# Tuning a minibinder against a Duganella DUF6968 protein

The starting design was a 63-residue, three-helix minibinder that laid its first helix across a DUF6968 domain-containing protein from Duganella, with the other two helices adding contacts at the sides. All structures and binding effects here were predicted by a model, and none was measured at the bench.

Target sequence: MVAKLEYKKNMMKIDNPTVIATHDFIWYKNDGTTVPMQIMIGAPYRQDTDWACPCAIFGFEGRYADIMGISSIQALSLAISLVKERLRWMIETGEVLDLSQDGKHIGAEFIESLFGGR

Starting binder: MKLTEEEQKEASAYFSQLAFYVDKMLGNPKRGESTRKKLREYVDKNDFESGLKYADKVLESLQ

The two are predicted to dock like this:
Amino acid sequence: MVAKLEYKKNMMKIDNPTVIATHDFIWYKNDGTTVPMQIMIGAPYRQDTDWACPCAIFGFEGRYADIMGISSIQALSLAISLVKERLRWMIETGEVLDLSQDGKHIGAEFIESLFGGR
Amino acid sequence: MKLTEEEQKEASAYFSQLAFYVDKMLGNPKRGESTRKKLREYVDKNDFESGLKYADKVLESLQ
Repeated sequence: MVAKLEYKKNMMKIDNPTVIATHDFIWYKNDGTTVPMQIMIGAPYRQDTDWACPCAIFGFEGRYADIMGISSIQALSLAISLVKERLRWMIETGEVLDLSQDGKHIGAEFIESLFGGR
Repeated sequence: MKLTEEEQKEASAYFSQLAFYVDKMLGNPKRGESTRKKLREYVDKNDFESGLKYADKVLESLQ
């Protein structure tokens, strides 16, 4: 069913993307397990007449389809925005994230700061 | 017909990305938010079949 959607034509995931940025987190799940998480942004690349940017949240939703844009800057910007939004969603829904094993939980203000916001 | 755990992760990523597309690419934050909430309800109920159908309808409406 999902495979026949028009969106599928834009669901490319380039193999072995060139990683340009990462940030690690620890996710403390409600069942007491801990999950290492990593956000990843890959280098934008040309896709036909557009650009595509790899991104992922490993440990949570995994690789997303590469984000399309009319330029490398737009594709990159949108990929970063998607990853930021998903991290904000995790915090807003009560998920507990940490930067390291030191037990200092991160909040929405850290997510904003990490992505260059206020 | 039930999705494997891997297929469920793939579907969840698809749902999140679709809602983001509506919000940011189409510039419709209210619709993007409602799409996200509806799909999240299906995920929370482990009802990926209904979630996929709803996502398909959202995509179809964007054509």

The binder's Phe20 rested on target Leu78, Ser81 and Leu82, while its Tyr14 and Leu59 met target Tyr7. From the second helix, its Arg36 formed a salt bridge with target Glu85. Each candidate was built on the best design so far, called the reference, and compared with it. All mutations were in the binder.

## The first helix and the target's Glu61 to Ile67 stretch

The first candidate, E10Y, replaced a glutamate that formed a salt bridge with target Lys13. Predicted binding was weaker, and the binder could not be placed reliably. The lost negative charge may have mattered, though the bulky ring was another possible cause.

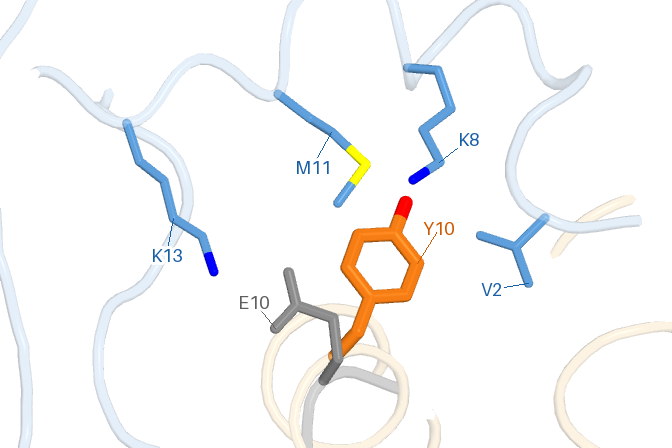
E10Y overlaid on the earlier pose near target Lys8, Met11 and Lys13, with the old side chain gray, the new one orange and target residues blue. These views use one predicted model apiece and draw its polar contacts as dashes; some don't hold up in repeat predictions, and the text doesn't count them.

S16K changed a serine that hydrogen-bonded to both Glu61 and Arg86 of the target. It was expected to hurt, and left the binding position uncertain. A small hydroxyl can serve two oppositely charged neighbors, whereas lysine probably crowded the site and repelled Arg86.

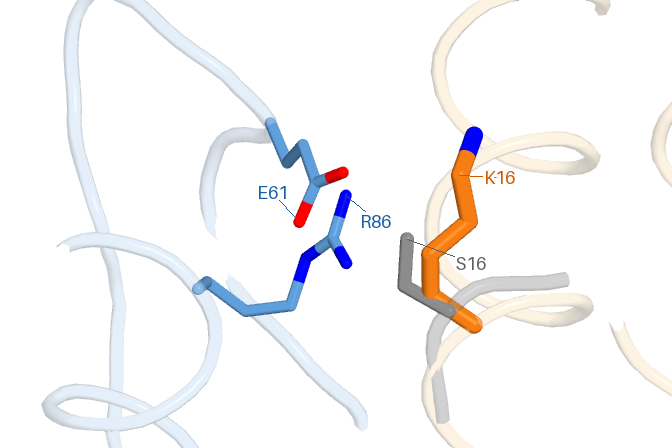
S16K beside target Glu61 and Arg86.

Gln17 hydrogen-bonded to the backbone of target Ala65 and lay against that residue and Ile67. Its mutation Q17D was computed to be unfavorable, with no dependable docking. Aspartate lacks the amide's hydrogen-bond donor, and its charge likely suited these nonpolar neighbors poorly.

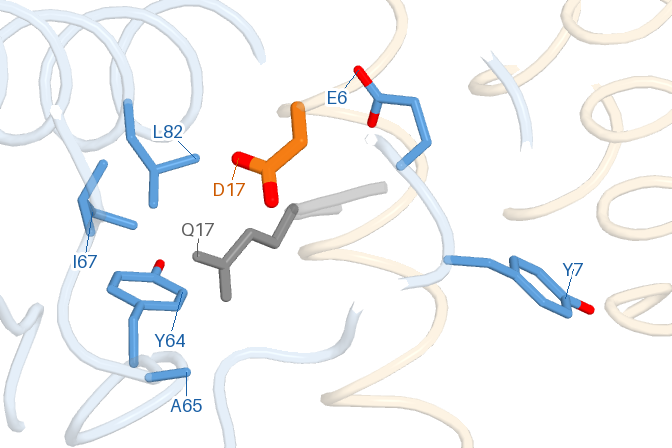
Q17D with target Tyr64, Ala65, Ile67 and Leu82.

A13Y/Q17W/D56M altered that same glutamine, an alanine touching target Tyr64, and an aspartate with no regular contact. This candidate was inferior by the score and found no convincing placement. Two large rings may have overfilled the interface, but no single mutation could be blamed.

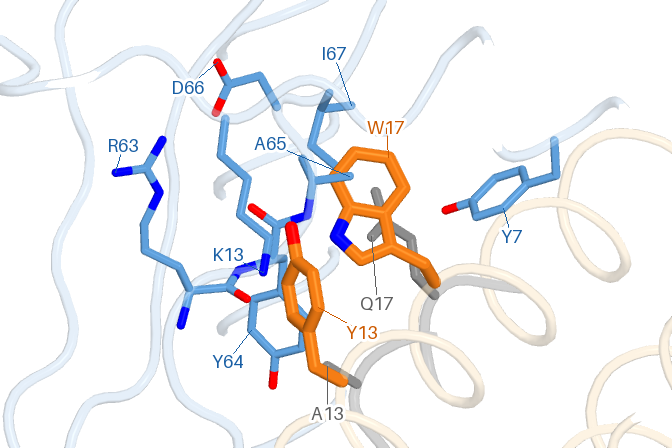
A13Y and Q17W overlaid on the earlier pose near target Arg63, Tyr64, Ala65 and Ile67.

A13K changed only the alanine against target Tyr64. Predicted binding was reduced, and the model was again unsure where the binder sat. The helix probably approached too closely here to leave room for a long side chain.

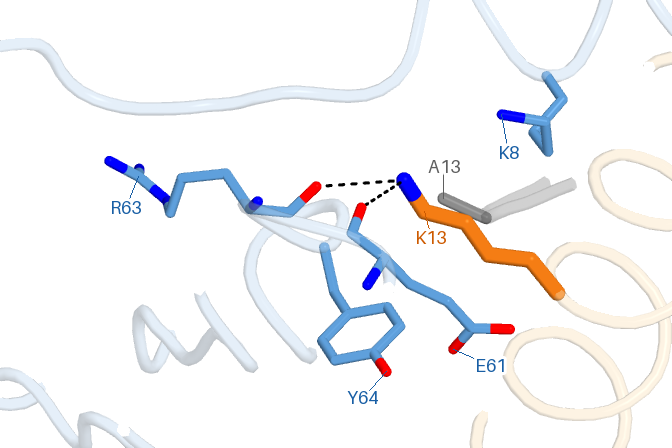
A13K near target Glu61, Arg63 and Tyr64.

K9R replaced a lysine that only grazed target Glu61. It was expected to help and became the reference. Arg9 lay against Glu61, perhaps because its broad guanidinium group offered more surface, although no salt bridge appeared.

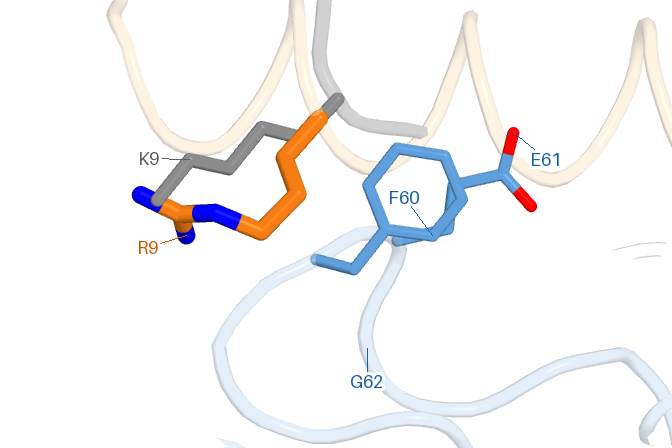
K9R beside target Phe60, Glu61 and Gly62.

Next came M1Y/E7S/E10Q, at three positions that had no consistent target contact in the new reference. Predicted binding was much weaker, with no trustworthy arrangement of the complex. The contacts did not explain this, though removing two acidic residues may have disturbed the helix or the charge balance.

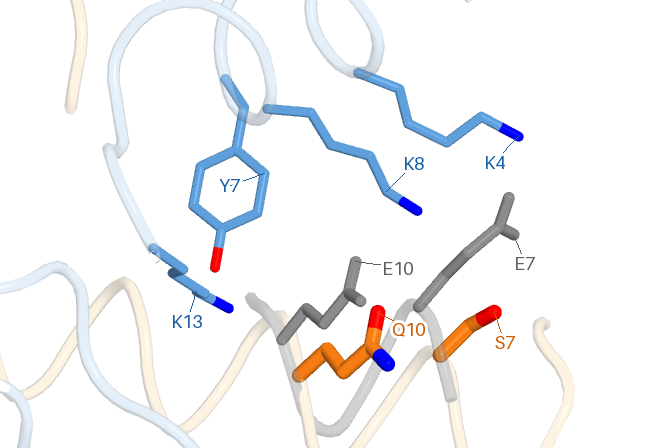
E7S and E10Q overlaid on the earlier pose near target Lys4, Tyr7, Lys8 and Lys13.

Q17N shortened the glutamine that bonded to the backbone of target Ala65 and by now touched Leu82 as well as Ala65 and Ile67. Predicted binding was improved, so the mutation was carried forward. Asn17 kept the backbone bond and traded Ile67 and Leu82 for Tyr64. The binder shifted, and its Ser12 gained a hydrogen bond to target Glu61 as Arg9 slipped away from that residue. Since the similarly sized aspartate had scored poorly, the neutral amide was probably essential to the gain.

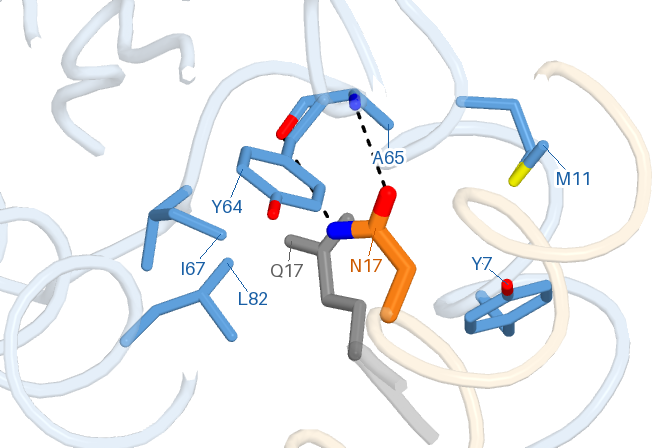
Q17N among target Tyr64, Ala65, Ile67 and Leu82.

## The binder's C-terminus and the target's Leu78 patch

Q63S changed the binder's last residue, which brushed target Lys4. Predicted binding was essentially unchanged, and the reference stayed. Ser63 made no lasting contact and the binder moved, suggesting that the original touch had contributed little.

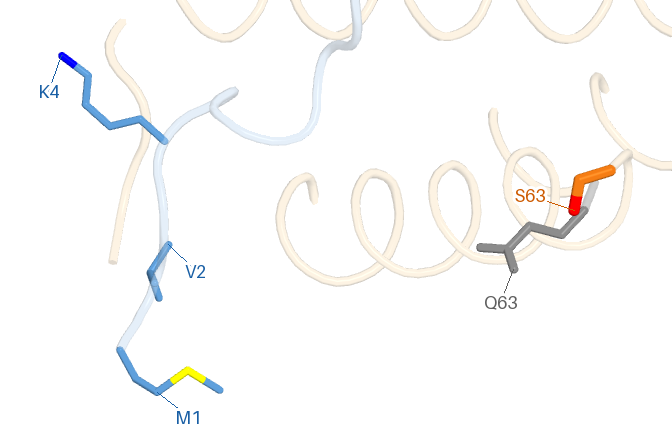
Q63S near target Met1, Val2 and Lys4.

F20W enlarged the ring seated on target Leu78, Ser81 and Leu82. The result was far inferior by the score. Trp20 still reached both leucines but lost Ser81, and the binder's Ser12 lost its bond to target Glu61. The larger indole may have fitted the patch badly enough to disturb contacts two helical turns away.

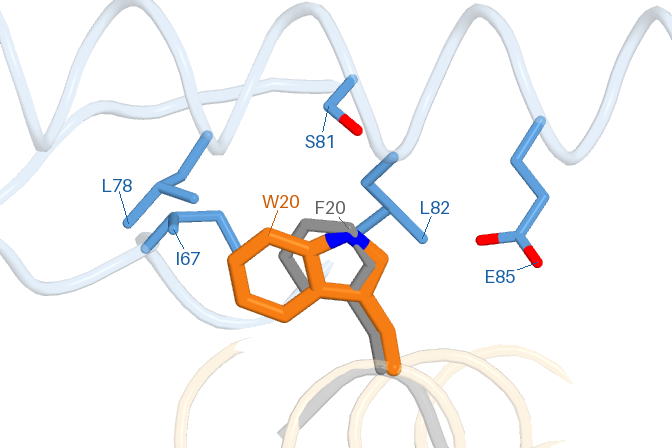
F20W against target Leu78, Ser81 and Leu82.

## Around the target's Arg86 and Trp89

R40H replaced a second-helix arginine that leaned on target Trp89. This mutation was computed to be favorable and joined the reference. His40 kept that contact while also touching and hydrogen-bonding to target Arg86. The binder's Arg36 and Lys37 now reached Trp89, and its Ser16 met target Tyr64. A compact, mostly neutral ring was likely a better neighbor for Arg86 than another positive charge.

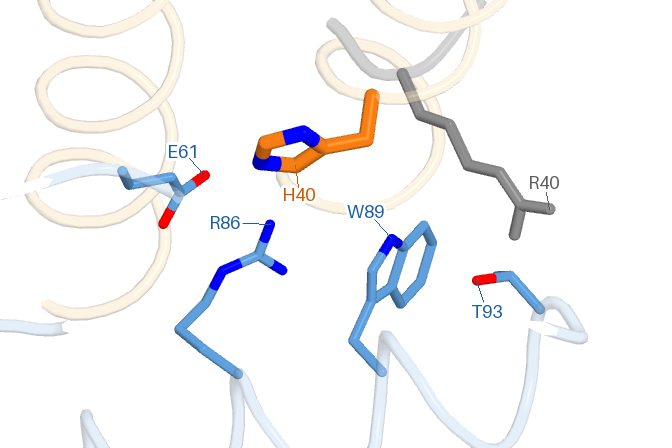
R40H beside target Arg86 and Trp89.

E10Q/S16W/L59Y combined changes to a glutamate without a regular partner, the serine bridging target Glu61 and Arg86, and a leucine on target Tyr7. Predicted binding fell sharply. Trp16 still bonded to Glu61 and touched Arg86, but lost the hydrogen bond to the latter. Gln10 only skimmed target Leu5 and Glu6, while Tyr59 left Tyr7 and just reached target Asn10. As the binder shifted, its Ser12 bond and Ala13 contact with Glu61 disappeared, as did Met25's contact with target Leu78. Bulk at position 16 was a plausible cause, though it was not isolated.

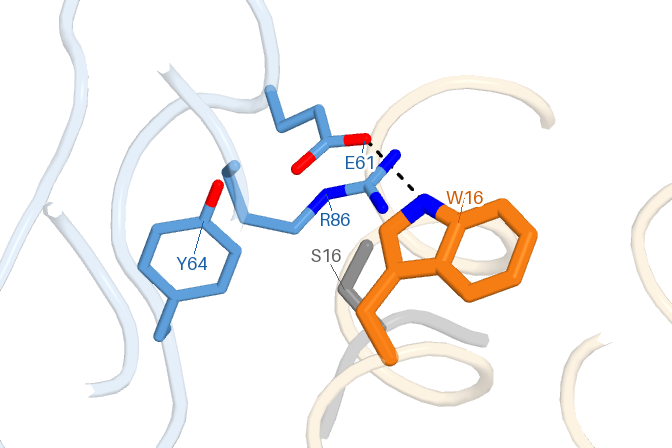
S16W with target Glu61, Tyr64 and Arg86.

## The target's Tyr7 face and the interface rim

Y21F removed the hydroxyl from a tyrosine that had no persistent target contact. The score was about level, and the mutation was not kept. Phe21 did settle against target Tyr7, but that extra contact apparently added little.

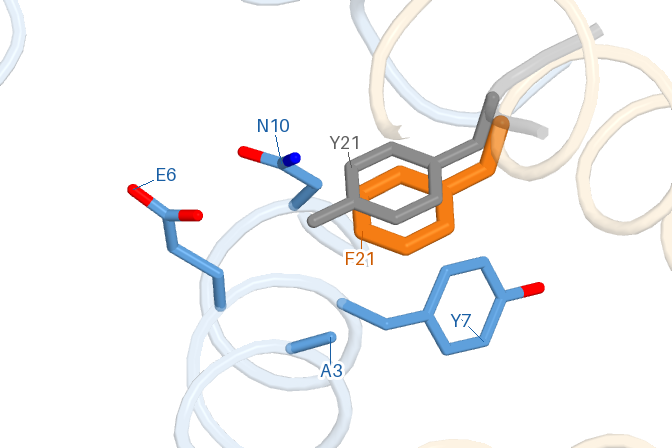
Y21F near target Glu6, Tyr7 and Asn10.

E10L put a hydrophobic side chain in place of the glutamate, which still lacked a regular partner. It was expected to hurt badly, and no reliable binding position emerged. Direct contacts offered no explanation. Every candidate lacking Glu10 had lost ground, however, so longer-range attraction to the target's nearby lysines may have been involved.

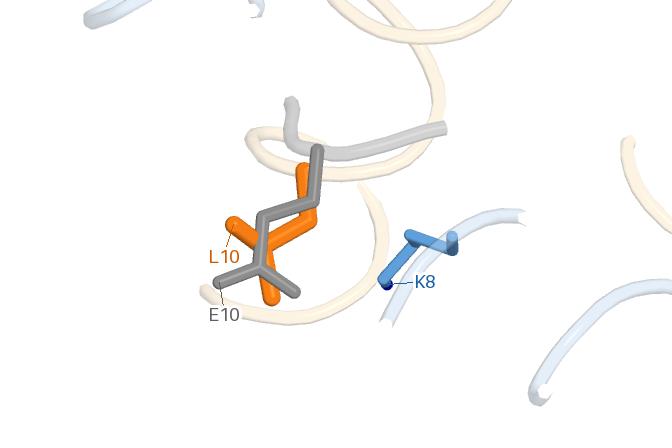
E10L overlaid on the earlier pose near target Lys8.

In R9Q/M25Q/E33D, the outgoing arginine lightly touched target Phe60 and Glu61, the methionine rested on target Leu78, and the glutamate had no steady partner. Predicted binding was stronger, and all three mutations entered the reference. Gln9 lay against Glu61, while Gln25 kept Leu78 and added a hydrogen bond to the backbone of target Met68. Asp33 remained out of contact. The binder's Arg36 settled against target Glu85, and its Lys24 left Leu78. The new backbone bond may have helped, but credit could not be divided among the mutations.

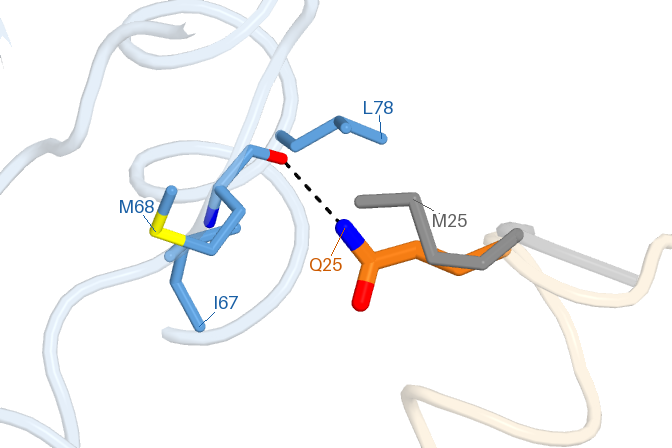
M25Q with target Ile67, Met68 and Leu78.

A13K/Y14I/L59V changed the alanine against target Glu61 and Tyr64, the tyrosine against target Tyr7 and Met11, and the leucine against Tyr7. It was computed to be strongly unfavorable and could not be docked with confidence. A13K had already scored worse alone, and shrinking two side chains around Tyr7 may have added to the damage.

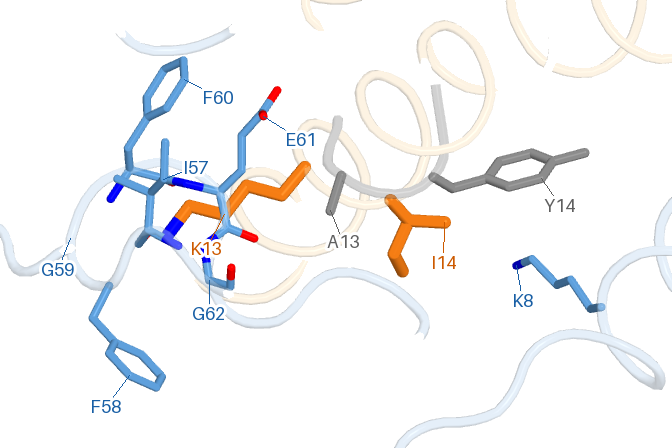
A13K and Y14I overlaid on the earlier pose near target Lys8, Phe60, Glu61 and Gly62.

L18H replaced a leucine in only glancing contact with target Tyr7. Predicted binding was greatly reduced. His18 made no stable target contact, and the binder's His40 lost target Trp89. That distant effect suggested that the leucine had helped hold the binder's own helices together.

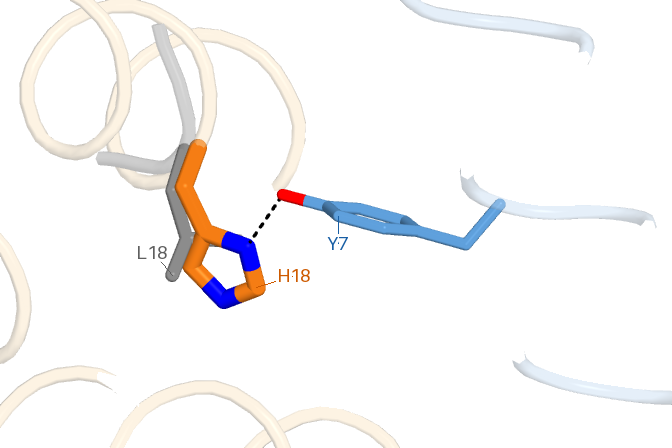
L18H near target Tyr7.

## What the target's surface favored

The best design came from the R9Q/M25Q/E33D candidate and differed from the start by K9Q/Q17N/M25Q/E33D/R40H. It was far superior to the start by the score, with a confidently predicted interface.

Final binder: MKLTEEEQQEASAYFSNLAFYVDKQLGNPKRGDSTRKKLHEYVDKNDFESGLKYADKVLESLQ

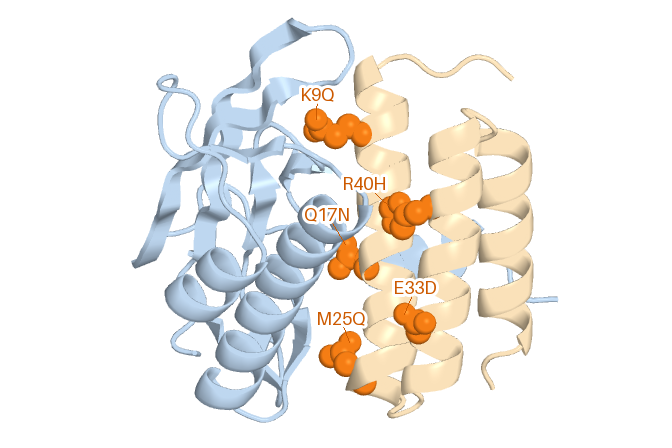
The final complex, with the target pale blue, the binder pale orange and side chains that differ from the start shown as orange spheres.

The predictions favored small binder side chains facing target Glu61, Tyr64 and Arg86: alanine at 13 and hydrogen-bonding serines at 12 and 16. They preferred a short, neutral amide at 17 for the backbone of target Ala65, phenylalanine at 20 for the target's Leu78 patch, and histidine at 40 for target Arg86 and Trp89. The binder's Tyr14 and Leu59 covered target Tyr7, and its Arg36 paired with target Glu85. Glutamines at 9 and 25 fitted the rim, though they were tested only together with Asp33.

On the same predictions, the changes to avoid were long or bulky residues at binder positions 13 and 16, aspartate at 17 and tryptophan at 20. They also favored keeping the binder's Glu10 and Leu18, even though neither made much direct contact in the final complex.